User: A tryptophan sits among the charged residues of a site on my target, an AraC-type DNA-binding domain-containing protein from Prevotellaceae.

The target sequence is: MILHIKNMVCPRCIMAVTNTLSQLGLTPDSVSLGEAHIAETPDQAQLEQIRQALVTIGFDLVENKSDLLIQRIKQSVLDYVRHDKCTSQPLSEWLATTIHTDYPTLSRTFAAAEGRTIEKYHLLQRMEYVKELITYGDLSIKEIAWRTGFSSVAHLSRQFKQLTGMTPTAYKACGHHERQPLDTL

The starting 68-residue minibinder is: GLSEREIREMMMRMIRMMMRMVRMRMNRLFAMLDAAGGDRRARREIRRRVYGLIRRYQRLDEQLEALQ

The predicted pose of the binder on its target:
């Protein structure tokens, strides 16, 4: 069985988790950052004992499959937007294939957890990428529109203005406003 | 055979497929543009090809509009 473990951020954590699992009488076949493979298949009561032992030493079990699924959806949307995973597939088909889960299930789960649709999240991430490409300055607004999946400058401009209050051209001209590095998001 | 409506729907599906193929080729050119680094001549040629594909896409879109 695979245990998904929070807060394992360094190699020293591997020893601590291995020892804790062994002290509970479990057989850890391998332990890596974020995962422990054990030979046993604990029931729910045993899983709670494992969780409590891990919490005592500063870790926790990831038991909520919905939280894991949400993170996978968000990462997959980011990959889709940035074109390094470039494809002609619709977003819905790409997500279903990449995550191995039917799109209606992904859509319901995401909306329930996030209070917004995957489609809205995708649009917001496309707009953030447009801002990044404008700031970098290598591409024209027309090239940015086509690179980010719009089929005209007019279409990009309408969506961008709805979300930011200004056109992409105006945003570029106001480049004197300093942006925070995206590595803090 | 096929009705006039069925023929129109087939033509629209074919045009949409061609538009998707044009966008796929365009995406490959953007990837090549990223890889070209500071080679100004290569970048200019890649951009020229991108604009050619944009024009092709727009002509296909006009054909699709005419069938609707």

How do they meet?

Model: Every structure and outcome here is a prediction, and none rests on a binding measurement. The tryptophan is the target's W146, touched by R23 and M26 from the binder's first helix and I54 and Y57 from its second. Nearby, binder D34, R43 and R47 form salt bridges with target R147, D138 and E143, respectively. Each trial alters the template, meaning the best design so far, and is judged against it.

User: Binder I54 rests against target K142 and W146. Does I to M at position 54 make the binder stickier?

Model: No, it is predicted to be far less sticky, with no reliable bound arrangement. Methionine is more flexible than branched isoleucine, but both are hydrophobic, and the contacts do not explain the drop. The starting design remains the template.

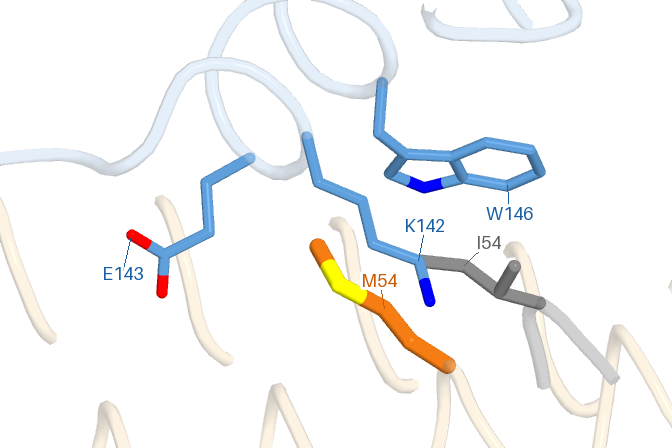
I to M at position 54, with the old side chain gray, the new one orange, and target K142, E143 and W146 blue. These views use one predicted model apiece and draw its polar contacts as dashes; the text follows the consensus of the predictions, so the two can differ.

User: Binder F30 lies against target E143 and R147, and Y57 against W146. Does binding get worse or better with F to M at position 30 plus Y to F at position 57?

Model: Much worse, by prediction, and the binder has no definite placement. Losing the ring at 30 or the hydroxyl at 57 could be responsible. Neither substitution is kept.

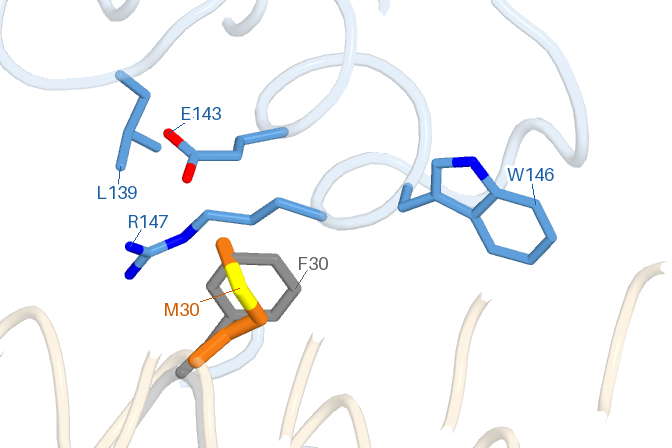
F to M at position 30, overlaid on the earlier pose, with target L139, E143, W146 and R147.

User: M21, in the binder's first helix, has no consistent target contact. Does M to Y at position 21 sacrifice binding strength?

Model: No, predicted strength improves, and Y21 joins the template. The tyrosine makes no steady contact either, but binder M24 now meets target S88, and binder Q58 meets W146. The benefit may be indirect, through how the helices sit.

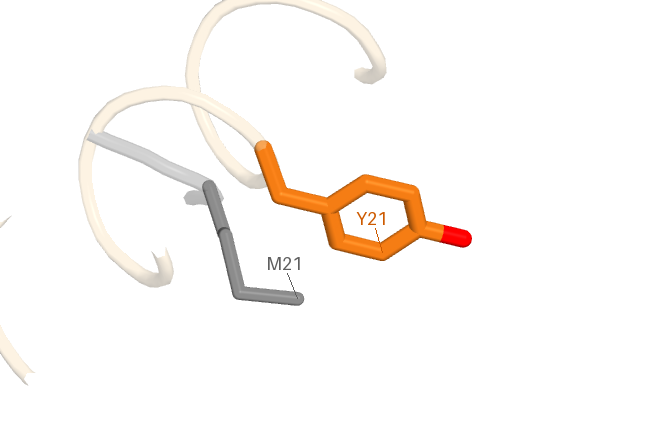
M to Y at position 21, with no target residue near enough to draw.

User: Binder R47 hydrogen-bonds to the target's D138 backbone and pairs with E143, while I54 touches K142 and W146. Do R to N at position 47 and I to E at position 54 make it stickier?

Model: No, far less sticky in the model, so the template stands. No convincing complex emerges. Asparagine lacks arginine's reach and charge, and glutamate puts a charge beside the tryptophan ring; either could hurt.

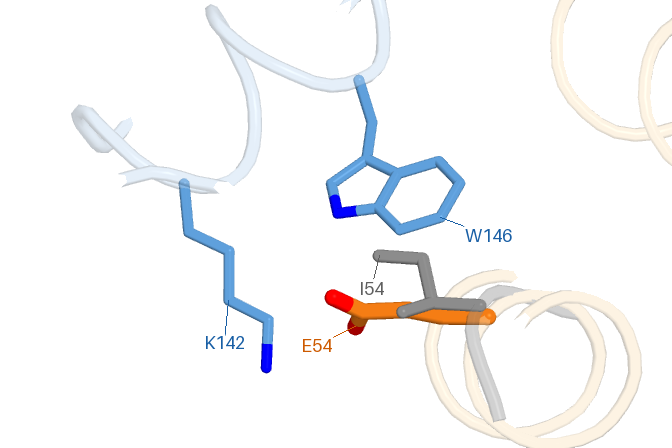
I to E at position 54, overlaid on the earlier pose, with target K142 and W146.

User: Binder R20 pairs with target E93. Binder R23 touches T87, W146 and G149, and hydrogen-bonds to S151 and the backbones of W146 and F150. Is binding worse or better with R to N at both positions 20 and 23?

Model: Much worse, the prediction suggests, and both arginines stay. The docking becomes uncertain. Asparagine is probably too short for R23's network, though the lost charge at 20 may also matter.

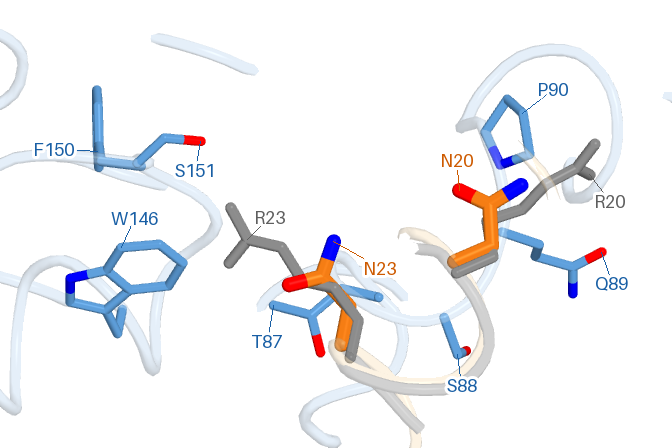
R to N at positions 20 and 23, overlaid on the earlier pose, with target T87, S88, Q89, P90, W146, F150 and S151.

User: Binder Y51 leans on target K142 and hydrogen-bonds to E143, the partner of R47. Do R to Y at position 47 and Y to R at position 51 sacrifice strength?

Model: Yes, much of the predicted strength goes, along with any clear binding position, so the swap is dropped. The helix retains the same residue types, which suggests that their exact placement around E143 matters.

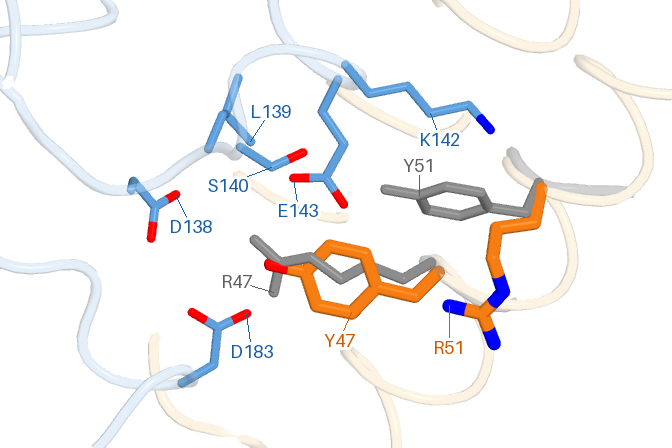
R to Y at position 47 and Y to R at position 51, overlaid on the earlier pose, with target D138, L139, S140, K142 and E143.

User: Binder Y57 sits against target W146. Does Y to H at position 57 make it stickier?

Model: No, it is computed to be less sticky, and Y57 stays. Histidine still touches W146, but binder Q58 no longer does, and Y51 loses its hydrogen bond to target E143. A smaller, more polar ring may support the second helix less well.

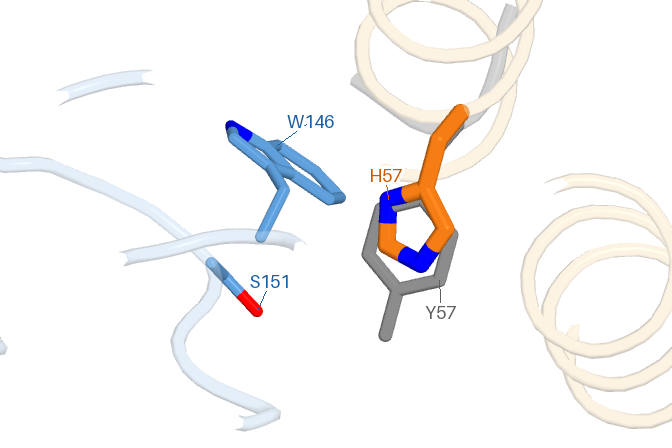
Y to H at position 57, with target W146 and S151.

User: Binder L33 only grazes target L139, while I54 contacts K142 and W146. Is binding worse or better with L to E at position 33 and I to A at position 54?

Model: Predicted binding is far worse, and neither is kept. The binder finds no dependable fit. Alanine may leave a gap beside W146, or glutamate may sit poorly near the hydrophobic L139.

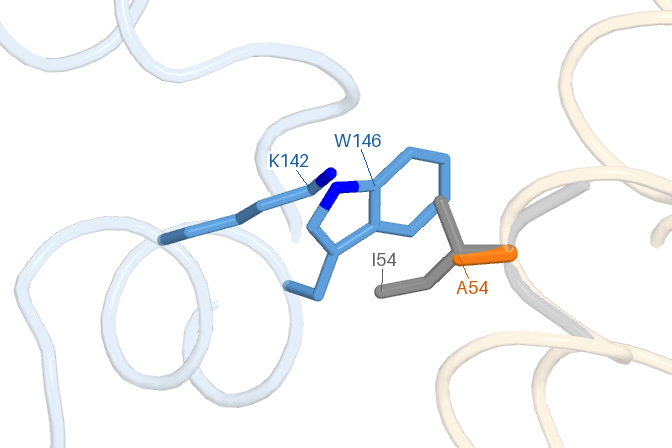
I to A at position 54, overlaid on the earlier pose, with target K142 and W146.

User: R43, in the binder's second helix, forms a salt bridge with target D138. Does R to V at position 43 sacrifice strength?

Model: Yes, the predicted loss is large, so R43 stays. No trustworthy arrangement remains. Short, uncharged valine cannot pair with aspartate and is also less suited to a helix, and both effects may contribute.

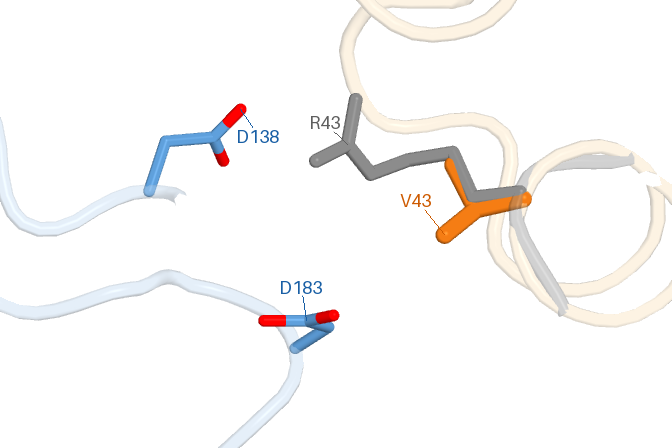
R to V at position 43, overlaid on the earlier pose, with target D138 and D183.

User: Binder R25 has no lasting target contact, and I54 touches target K142 and W146. Do R to M at position 25 and I to M at position 54 make it stickier?

Model: Yes, stickier by prediction, and both enter the template. M54 keeps isoleucine's partners, while M25 has no steady one. Binder Y57 gains contact with target S151 as R23 loses its hydrogen bond there. M54 fared badly in the starting design, so its effect seems to depend on Y21, M25 or both, for reasons the contacts do not reveal.

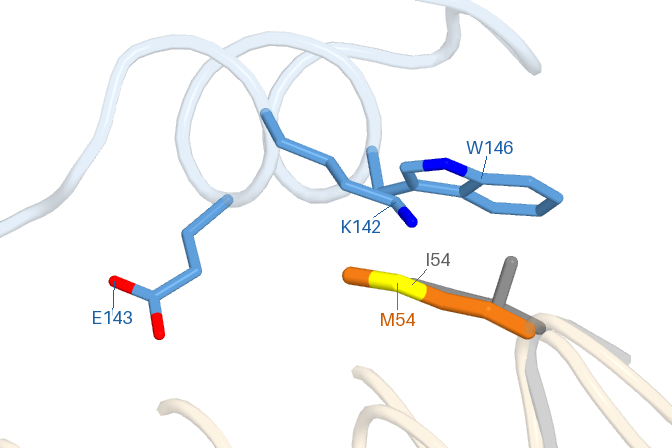
I to M at position 54, with target K142, E143 and W146.

User: Binder R20 now just brushes target S88, and Y51 lies on K142 and E143, hydrogen-bonding to the latter. Is binding worse or better with R to M at position 20 and Y to F at position 51?

Model: Much worse in the model, leaving the template unchanged. The complex is poorly defined. Phenylalanine lacks the hydroxyl that bonds to E143, a plausible cause, but the substitution at 20 may share the blame.

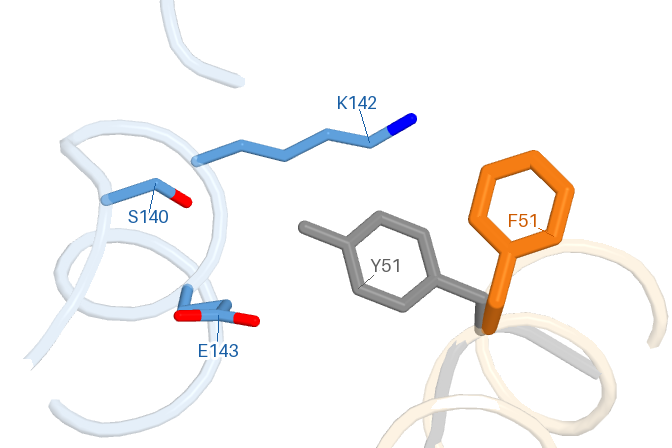
Y to F at position 51, overlaid on the earlier pose, with target S140, K142 and E143.

User: Binder F30 still covers target E143 and R147. Does F to M at position 30 alone sacrifice strength?

Model: Yes, computed strength falls sharply, and F30 stays. This substitution alone is enough to make the docking uncertain. A flat, rigid ring probably covers the carbon stretches of those charged side chains better than methionine can.

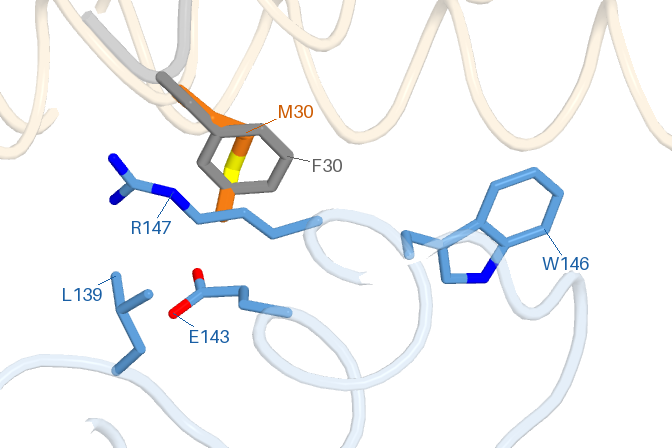
F to M at position 30, overlaid on the earlier pose, with target L139, E143, W146 and R147.

User: Does Y to M at position 51, replacing the ring that meets target K142 and E143, make the binder stickier?

Model: No, it is expected to be far less sticky, so Y51 stays. The model cannot place it reliably. Methionine, like arginine and phenylalanine before it, lacks the combination of ring and hydroxyl that this spot appears to favor.

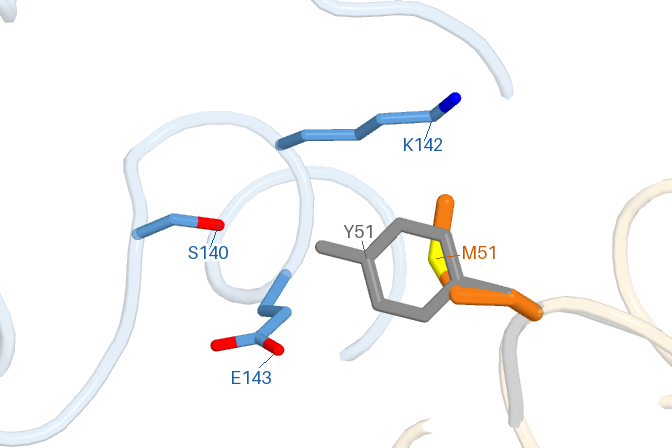
Y to M at position 51, overlaid on the earlier pose, with target S140, K142 and E143.

User: A31, in the binder's first helix, makes no regular target contact. Is binding worse or better with A to K at position 31?

Model: Better, by prediction, and K31 joins the template. The lysine forms a salt bridge with target D84 and a hydrogen bond to the R82 backbone. Binder F30 gains target L139, while M54 loses K142. The new polar links likely outweigh repulsion from the target's nearby R147.

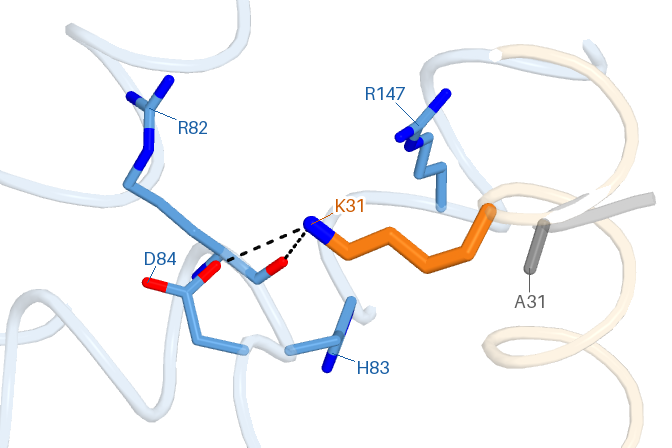
A to K at position 31, with target R82, H83, D84 and R147.

User: Binder R43 pairs with target D138. Does R to K at position 43 sacrifice strength?

Model: Yes, modelled strength drops, and R43 stays. Lysine keeps the salt bridge, so the contacts offer no clear explanation. Arginine's longer reach and broader charged group may suit D138 better.

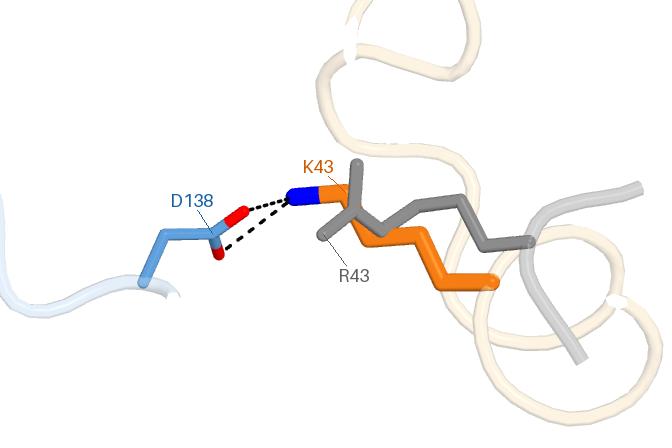
R to K at position 43, with target D138.

User: Binder M26 and Y57 both touch target W146. Do M to L at position 26 and Y to W at position 57 make it stickier?

Model: No, far less sticky in the prediction, and neither is kept. Both new residues touch W146, and W57 also reaches target S151. Binder Y51 gains a hydrogen bond to S140 and M54 regains K142, but binder R20 loses target P90, and M24 loses T87 and S88. The new shapes may tip the first helix away from that loop.

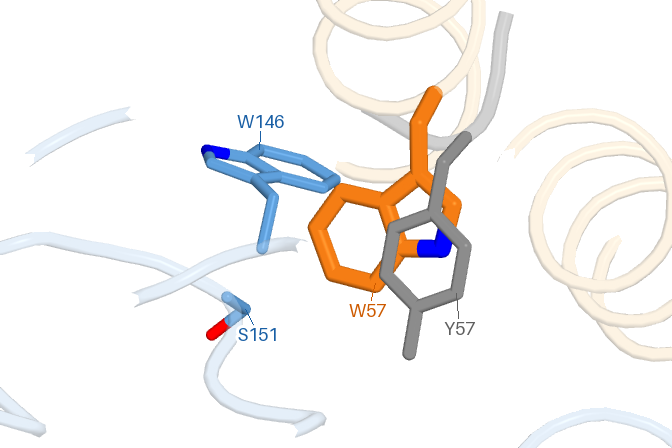
Y to W at position 57, with target W146 and S151.

User: Binder M24 nestles against target C86, T87 and S88, while R47 links the D138 backbone and E143. Is binding worse or better with M to S at position 24 and R to L at position 47?

Model: Much worse, as computed, so the template stands. No credible complex appears. Serine offers the loop little surface, and leucine can make neither of arginine's polar links; either loss could account for it.

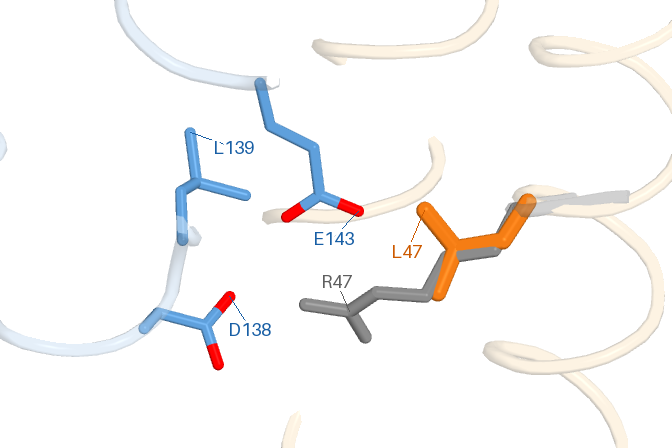
R to L at position 47, overlaid on the earlier pose, with target D138, L139 and E143.

User: Binder R20 touches target S88 and P90 and hydrogen-bonds to the S88 backbone, while R47 holds D138 and E143. Do R to N at position 20 and R to H at position 47 sacrifice strength?

Model: Yes, a large loss is predicted, and both arginines stay. The binder's position becomes doubtful. These shorter, largely neutral side chains probably miss the old partners, though their effects cannot be separated.

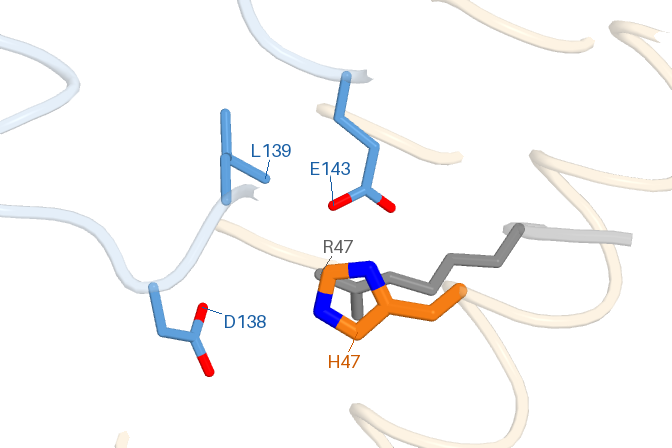
R to H at position 47, with target D138, L139 and E143.

User: Which design is best overall?

Model: The template carrying Y21, M25, K31 and M54. It is predicted to bind far better than the start, with a confidently modelled interface.

Its sequence is: GLSEREIREMMMRMIRMMMRYVRMMMNRLFKMLDAAGGDRRARREIRRRVYGLMRRYQRLDEQLEALQ

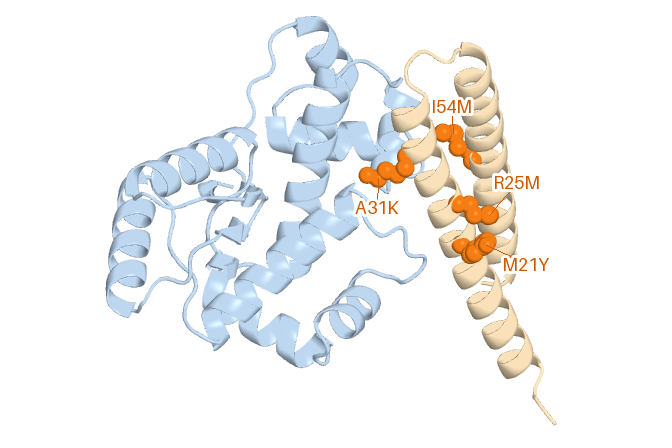
The final complex, with the target pale blue, the binder pale orange, and side chains that differ from the start as orange spheres.

User: What does this target want from a binder?

Model: The predictions favor surrounding target W146 with binder R23, M26, M54, Y57 and Q58, with R23 also bonding to the target backbone. Beside target E143, they favor phenylalanine at binder position 30 and tyrosine at 51. Complementary charges ring this core: binder R43 with D138, R47 with E143, D34 with R147, and K31 with D84. Long side chains at binder positions 20 and 24 reach the target loop around S88.

Single substitutions support the choices at 30, 31, 43, 51 and 57, and tyrosine at 21 outside the contact surface. Evidence for 20, 23, 24, 26 and 47 comes only from paired substitutions, and methionine at 54 depends on its background. The predictions argue against replacing the interface aromatics with flexible chains, shortening the contact arginines, or putting tiny, acidic or oversized side chains beside W146.